The target is a putative Ham1-like protein from Piroplasmida.

Target sequence: MTKKEVLFCTSNEEKLRDLRYILGDEFDLKSDPVELTEIQGNPDEITLAKTKEAYKLLKRPLITEDTCLCFNAFKGLPGPYIKHFLLNIGPMGVYNLLSQFEDKSGYSLCTFGYVDENGVKLFEGRTDGTIVSPRGHVDISWNCIFEPEGYDKTFAELTFEEKNRVSHRYKAGIKLKVSVI

Starting binder sequence: GLRLQIYKIKNFIIYFIYDPDDDDPDSAFLILVPTSSDADDDDDEAALAEFLRRRAGEYAARGLRPRIVRVPV

Computed backbone of the complex, before any changes:
């Protein structure tokens, strides 16, 4: 069986660990922390631009990823800008954005860009859930404030295996895996 | 899609977020987030009022009526 060699253009160790697990032995996934431009726009626009830039730089089959946390009360905000909020106000601060709203529902969204000599393909995965006060390990991510639908635990309280059966990244990753094998 | 502008004044970060493709004037947000436990004094209120006053013409010219979301201290 010939493994498909592909670069994952990320410096985020959680994303890398997750995607290796999701893709499995069919892929030889290597990381490349190349710096890429973060434009503003819809998740598809952002991921497409980032993927094209990476291909111009590296000229090899590769994957990029953009992650959104979206609140329904905020019409999808913070959306693609979630990292800016986390860096400035932390996960408790992000939770508190909803303090004036009854609707605590939201969703996580993963967009993968895959590119090779045949062009770019995008793959999206979405997990609906509820934004809650932080539970589980608190770090610079939003895992501790996101409770996926069907669970009474946050992403931070789920085990690695549990999260990687229900997450936005899992759902997007399975689509990518099926399409490029 | 959604666009983000960030302003820092006194003891607040202000996030202005809007979608240029959405023609709903109520689709924009101004999110006021305190950066200190001492936020919300009279000087902070004056700075926030001045910030909003200076930008009111811009928002009106763009057909926007941003919803103001104030995060508690």
């Amino acid at each position: 069986m010939t493994k498909k060699e592909v670069l994952f253009c990320t410096s985020n160790e959680e994303k890398l660990r997750d995607l290796r697990y999701i893709l499995g032995d069919e892929f030889d996934l290597k990381s490349d922390p190349v710096e890429l431009t973060e434009i503003q726009g819809n998740p598809d626009e952002i991921t497409l631009a980032k993927t094209k830039e990476a291909y111009k730089l590296l000229k090899r089959p590769l994957i990029t990823e953009d992650t959104c946390l979206c609140f329904n009360a905020f019409k999808g905000l913070p959306g693609p800008y979630i990292k800016h909020f986390l860096l400035n106000i932390g996960p408790m601060g992000v939770y508190n954005l909803l303090s004036q709203f009854e609707d605590k529902s939201g969703y996580s969204l993963c967009t993968f860009g895959y590119v090779d000599e045949n062009g770019v393909k995008l793959f999206e995965g979405r997990t609906d859930g509820t934004i809650v006060s932080p539970r589980g390990h608190v770090d610079i991510s939003w895992n501790c404030i996101f409770e996926p639908e069907g669970y009474d635990k946050t992403f931070a309280e789920l085990t690695f295996e549990e999260k990687n059966r229900v997450s936005h990244r899992y759902k997007a990753g399975i689509k990518l895996k099926v399409s490029v094998i | 899609g959604l666009r983000l502008q960030i302003y820092k004044i006194k003891n607040f970060i202000i996030y202005f977020i809007y979608d240029p493709d959405d023609d709903d004037p109520d689709s924009a947000f101004l999110i006021l987030v305190p950066t200190s436990s001492d936020a919300d004094d009279d000087d902070d209120e004056a700075a926030l009022a001045e910030f909003l006053r200076r930008r009111a013409g811009e928002y009106a010219a763009r057909g926007l009526r941003p919803r103001i979301v104030r995060v508690p201290v």

All structures and outcomes described here are computed predictions, and none has been confirmed by experiment.

The first variant, L2K/I17M, changes binder Leu2, a loop residue lying against target Leu77 and Tyr81, and binder Ile17, which meets target Leu77 and Phe85 from the second strand. Predicted binding is stronger, and both substitutions are carried forward. Lys2 stops packing on Tyr81 but keeps a hydrogen bond to it and adds a backbone one with target Gly41. Met17 extends to target Phe74 and Pro78, while binder Tyr15 gains a hydrogen bond to target Asn88. Wider nonpolar coverage may help, although neither substitution can be credited alone.

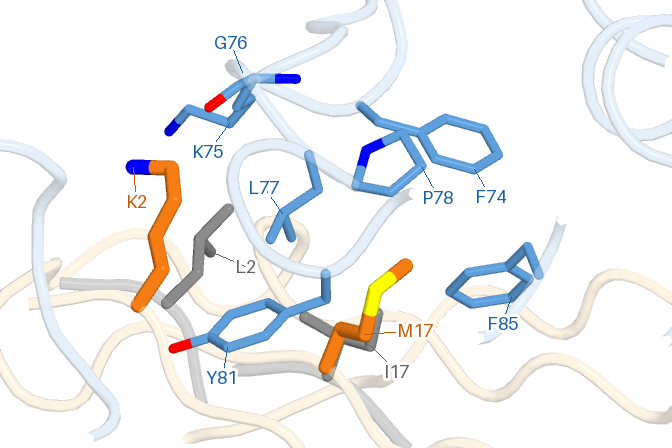
L2K/I17M near target Leu77, Tyr81 and Phe85, with old side chains in gray, new ones in orange and target residues in blue. Each close-up shows one of several predicted models, with close polar atoms joined by dashes; only those that persist from model to model count as bonds in the text.

Y15E/F29L replaces two binder aromatics: Tyr15 on the second strand, which contacts target Phe85 and Asn88, and Phe29 on the third, which rests on target Phe74 and Leu77. The variant is predicted to bind far worse, and no reliable binding arrangement emerges. Losing both rings while bringing a charge near Phe85 plausibly undermines the hydrophobic contact.

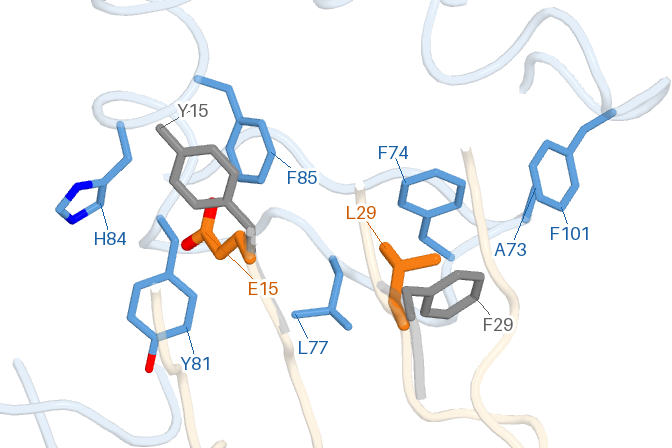
Y15E/F29L overlaid on the earlier design's pose, near target Phe74, Leu77 and Phe85.

Y18K/F29M again replaces the binder's ring against target Phe74 and Leu77, along with Tyr18, a second-strand residue with no consistent target contact. The predicted effect is strongly negative, and the binder's placement becomes uncertain. Flexible methionine may be a poor stand-in for a flat ring, though Lys18 could also disturb the binder's own sheet.

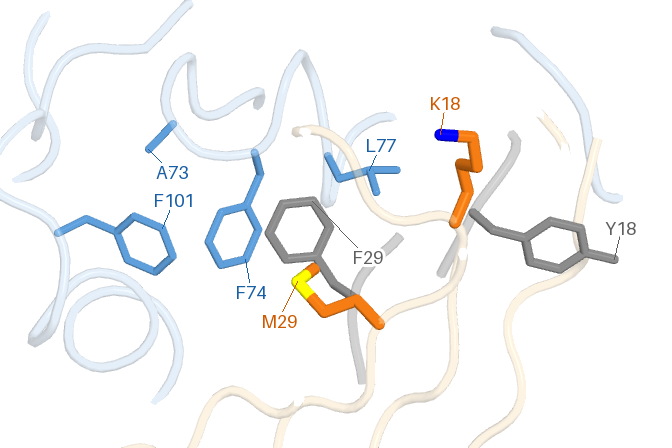
Y18K/F29M with target Ala73, Phe74, Leu77 and Phe101.

K2R/Y15E/F29Y alters binder Lys2, which contacts target Gly41, Leu77 and Tyr81, together with Tyr15 on target Phe85 and Phe29 on target Phe74 and Leu77. Predicted binding is much weaker, with no dependable pose to inspect. Since two of the substitutions are conservative, suspicion falls on Glu15, but its effect is not isolated.

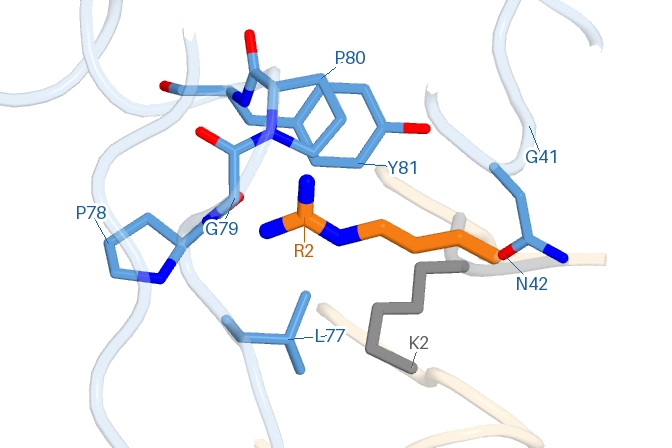
K2R overlaid on the earlier design's pose, near target Gly41, Leu77 and Tyr81.

K2M changes only binder Lys2, removing the charge beside target Leu77. Predicted binding is essentially unchanged, and lysine stays. Met2 retains the hydrogen bonds to target Gly41 and Tyr81, adds one to Asn42, and packs against Gly76, Leu77, Pro80 and Tyr81. The extra contacts bring no evident benefit, perhaps because this loop is held largely through backbone interactions.

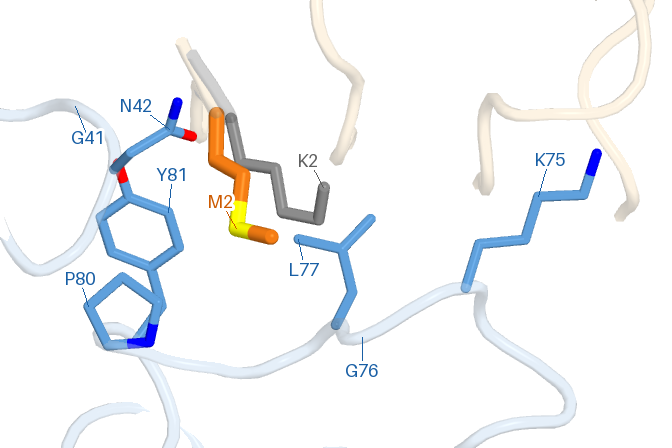
K2M among target Gly41, Asn42, Leu77, Pro80 and Tyr81.

R3H/Y15E/Y18F combines changes at binder Arg3, which grazes target Gln40, Gly41 and Tyr81 from the first strand, Tyr15, which contacts target Phe85 and Asn88, and the noncontacting Tyr18. It ranks worse than the best design so far. His3 packs on Gln40 and Phe18 stays clear of the target. Glu15 still touches Phe85 and hydrogen-bonds to target His84, but loses Asn88. The new bond probably cannot repay the cost of placing a carboxylate against a hydrophobic surface.

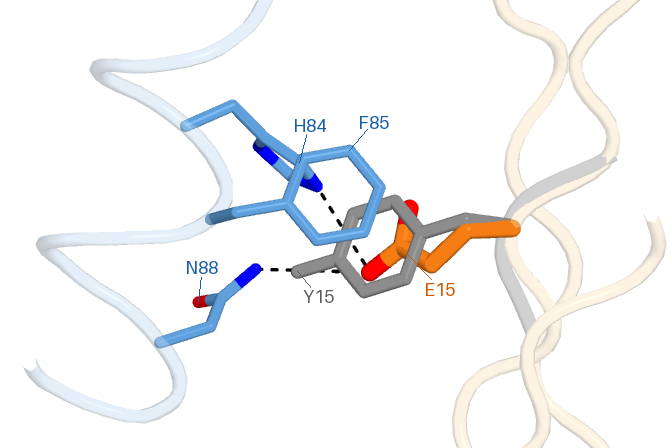
Y15E beside target His84, Phe85 and Asn88.

In F16Q/M17Q/A56R, only binder Met17 has steady target contacts, with Phe74, Leu77, Pro78 and Phe85; its neighbor Phe16 and the helical Ala56 have none. The variant is predicted to bind worse. Gln17 reaches only Leu77 and Phe85, and the other two positions remain off the interface. A polar amide may suit this greasy patch poorly, although effects on the binder's fold cannot be excluded.

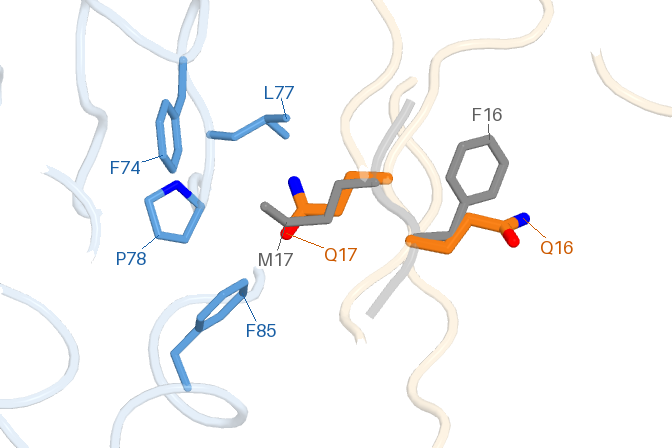
F16Q/M17Q near target Phe74, Leu77, Pro78 and Phe85.

Y15F removes the hydroxyl from binder Tyr15, which packs on target Phe85 and hydrogen-bonds to Asn88. The predicted effect is positive, and this becomes the best design so far. Phe15 contacts target Phe85 and Ile89, and binder Leu4 also reaches Phe85, while binder Met17 loses target Pro78 and binder Val33 loses Ile89. This single substitution shows that the hydrogen bond is dispensable in the predictions. A wholly nonpolar ring seems to fit this face of the target helix better.

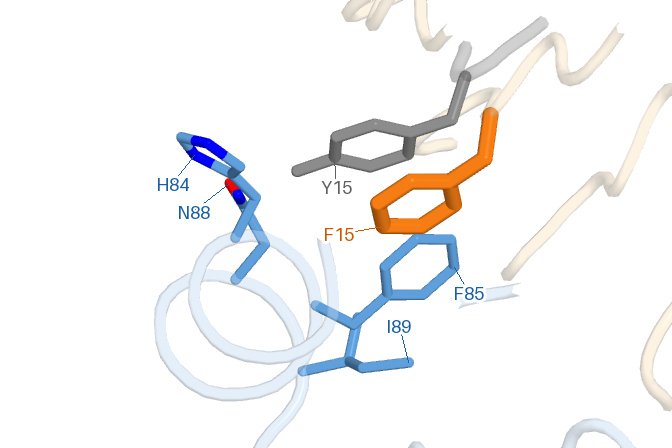
Y15F with target His84, Phe85, Asn88 and Ile89.

F29R puts a positive charge in place of binder Phe29, the ring against target Phe74 and Leu77. The variant ranks far worse. The packing disappears, Arg29 lies close to target Lys75, and binder Arg70 loses its backbone hydrogen bond to target Gln100. Lost hydrophobic contact and repulsion between like charges probably act together.

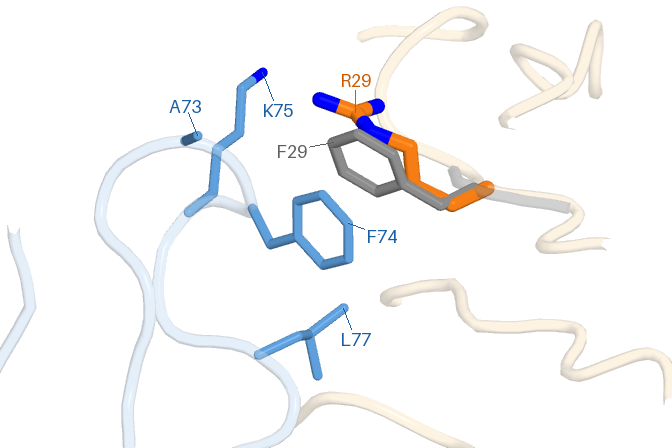
F29R beside target Phe74, Lys75 and Leu77.

I13L/M17Q/V71A changes binder Ile13, which meets target Asn88 from the second strand, Met17, now on target Leu77 and Phe85, and Val71, a loop residue against target Asn96 and Leu97. Predicted binding is far weaker. Leu13 keeps its contact, but Gln17 retains only Leu77, Ala71 merely brushes Leu97, and binder Phe15 loses target Ile89. Binder Ile31, Val33 and Pro72 gain contacts, which apparently do not offset thinner nonpolar packing at two separate sites.

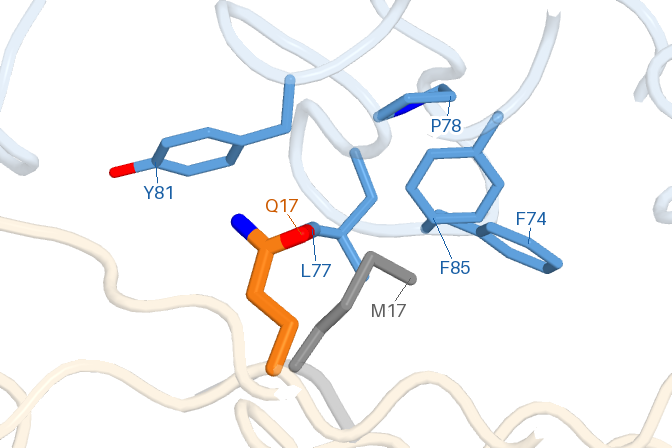
M17Q near target Leu77, Pro78 and Phe85.

R67W introduces a bulky ring at binder Arg67, a fourth-strand residue that touched target Phe101 in the starting design but now has no lasting contact. The predicted effect is negative. Trp67 finds no steady partner either, and binder Asp26 gains a backbone hydrogen bond to target Lys75. These contacts do not explain the decline.

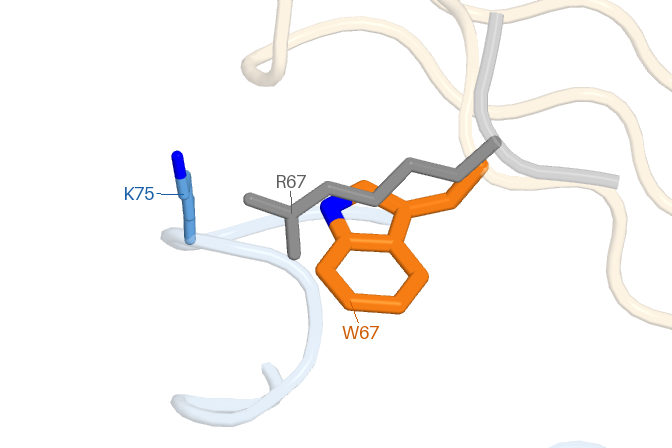
R67W with target Lys75.

I6L/M17Q/V71A alters binder Ile6, which lightly touches target His84 and Asn88 from the first strand, along with Met17 on target Leu77 and Phe85 and Val71 on target Asn96 and Leu97. It ranks worse. Leu6 and Ala71 make only glancing contact, while Gln17 keeps both partners and hydrogen-bonds to the backbone of target Pro78. Binder Ile31, Val33 and Pro72 again gain contacts. Even with a bonding partner for the amide, the loss of nonpolar surface appears to dominate.

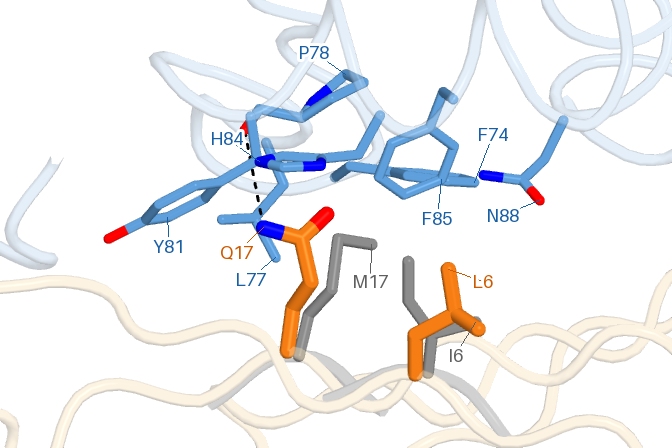
I6L/M17Q near target Leu77, Pro78, Phe85 and Asn88.

M17Y places an aromatic ring where binder Met17 meets target Leu77 and Phe85. The variant ranks about level with the best design so far and is not kept. Tyr17 holds Leu77 and trades Phe85 for target Tyr81, while binder Lys2 loses Leu77. The site seems to accept different shapes as long as they offer a substantial hydrophobic surface.

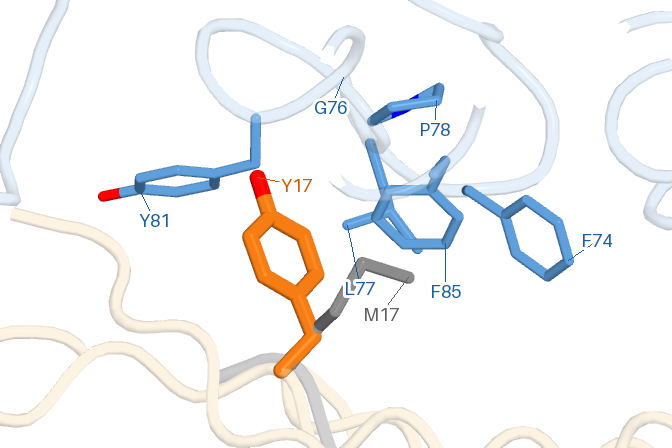
M17Y among target Leu77, Tyr81 and Phe85.

K2L/M17V/F29Y changes three binder residues that all touch target Leu77. Lys2 also hydrogen-bonds to target Tyr81, Met17 meets Phe85, and Phe29 meets Phe74. The variant is predicted to bind better, and all three substitutions are carried forward. The restored Leu2 packs on target Leu77, Pro80 and Tyr81, with backbone hydrogen bonds involving Gly41, Asn42 and Tyr81. Val17 touches only Leu77, and Tyr29 preserves the ring's contacts. Binder Ile31 takes over from Leu4 on Phe85, binder Val33 regains target Ile89, and binder Pro72 reaches target Gln100. A compact valine may let the sheet settle more favorably, but the gain belongs to the combination.

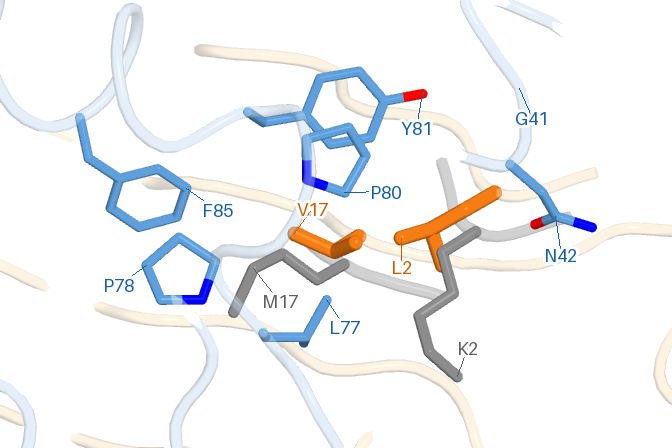
K2L/M17V near target Gly41, Leu77, Pro80, Tyr81 and Phe85.

I6L/L32V makes conservative changes at binder Ile6, on the fringe of target His84 and Asn88, and Leu32, a third-strand residue without regular target contact. Predicted binding is weaker. Leu6 only skims Asn88 and Val32 stays off the interface, so the contacts offer little explanation. Altered packing within the binder is one possibility.

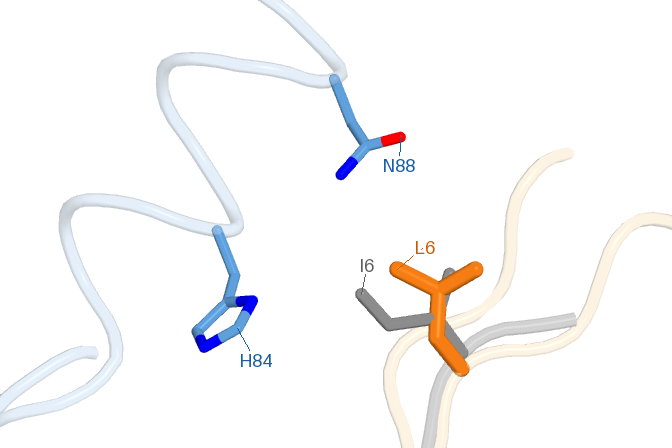
I6L beside target His84 and Asn88.

L2K/V17Q/A56R replaces binder Leu2, on the target's Gly41 and Tyr81 loops, Val17, on target Leu77, and the noncontacting Ala56. The predicted effect is strongly negative. Lys2 loses the hydrogen bonds to target Gly41 and Asn42 and the packing on Pro80 and Tyr81. Gln17 adds target Phe85 and a hydrogen bond to the Pro78 backbone, binder Arg3 and Leu4 gain contacts, and Arg56 makes none. Because lysine was tolerated at position 2 earlier, glutamine is the likelier liability, possibly worsened by having both polar groups near Leu77.

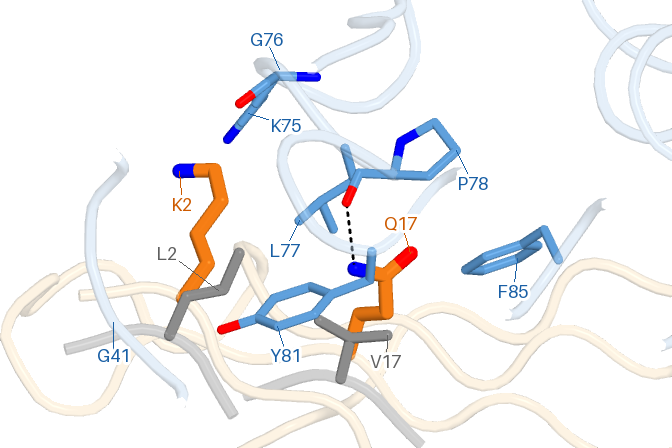
L2K/V17Q near target Gly41, Leu77, Pro78 and Tyr81.

I6L/V17Q pairs changes at binder Ile6, marginally in contact with target His84 and Asn88, and Val17, against target Leu77. It ranks far worse, and the complex cannot be modelled with confidence. Every variant containing Gln17 has ranked lower, consistent with a penalty for burying its amide, though it never appears alone.

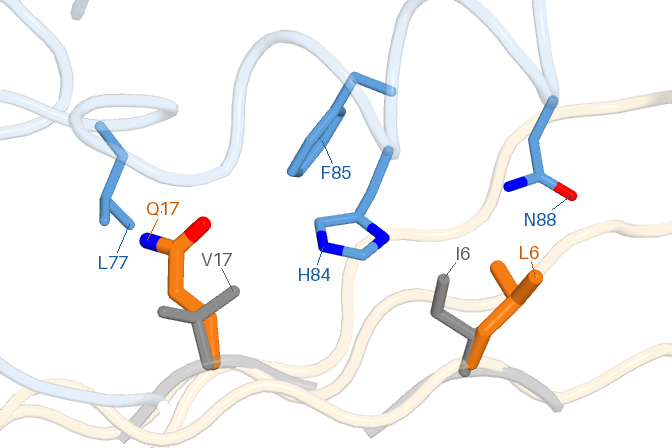
I6L/V17Q overlaid on the earlier design's pose, near target Leu77, His84, Phe85 and Asn88.

I6L/Y29I changes the same lightly contacting binder Ile6 and replaces Tyr29, the ring on target Phe74 and Leu77. The variant is predicted to bind worse. Leu6 again brushes only target Asn88, and Ile29 keeps both partners, but binder Leu2 loses target Pro80 and binder Phe15 loses Asn88. An aliphatic side chain may cover Phe74 less well than a ring, although Leu6, present only in lower-ranking variants, could share the responsibility.

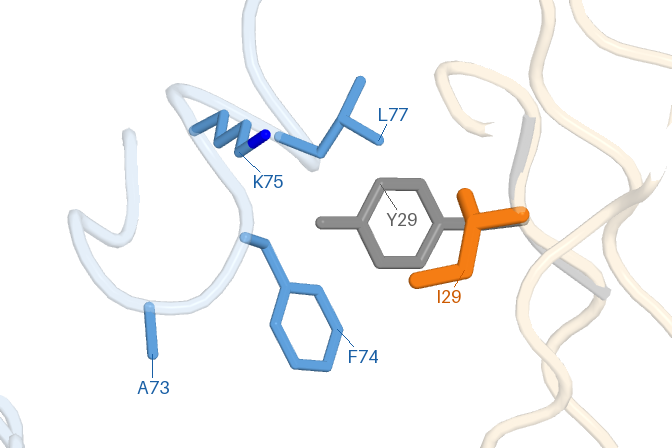
Y29I with target Ala73, Phe74, Lys75 and Leu77.

The best design overall comes from K2L/M17V/F29Y and differs from the start by Y15F/I17V/F29Y. Its predicted binding is far stronger than that of the starting design, and its interface is modelled with confidence.

Final binder sequence: GLRLQIYKIKNFIIFFVYDPDDDDPDSAYLILVPTSSDADDDDDEAALAEFLRRRAGEYAARGLRPRIVRVPV

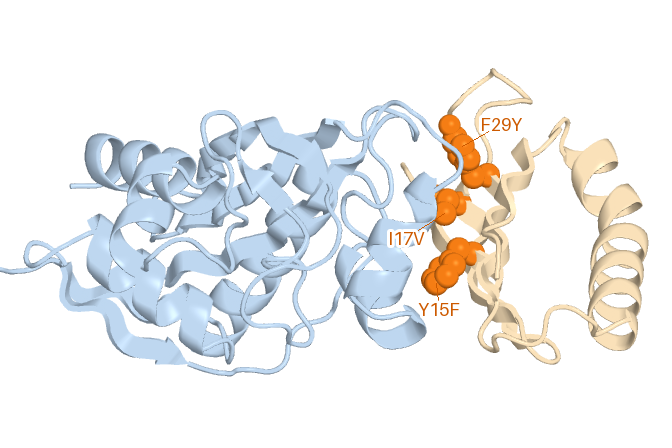
The final complex, with the target in pale blue, the binder in pale orange and side chains that differ from the start as orange spheres.

The predictions favor a binder that lays a hydrophobic sheet over target Phe74, Leu77, Phe85 and Ile89. Binder position 15 does best with phenylalanine, position 29 with an aromatic ring, and position 17 with a largely nonpolar side chain, which can be as small as valine. Binder Ile31 and Val33 complete this surface, and Ile13 meets target Asn88. At one edge, binder Leu2 and Leu4 combine packing on target Tyr81 with backbone hydrogen bonds to the Gln40–Asn42 loop, and position 2 tolerates several side chains. At the other, binder Val69, Val71 and Pro72 cover target Phe74 and the stretch from Asn96 to Phe101.

The clearest thing to avoid is arginine at binder position 29, next to target Lys75, and tryptophan at position 67 is also disfavored. Glutamate at 15, glutamine at 17, aliphatic residues at 29, leucine at 6 and alanine at 71 all accompany weaker predicted binding, though only in combinations. In the center of this interface, the predictions prefer well-fitted nonpolar packing to additional side-chain hydrogen bonds.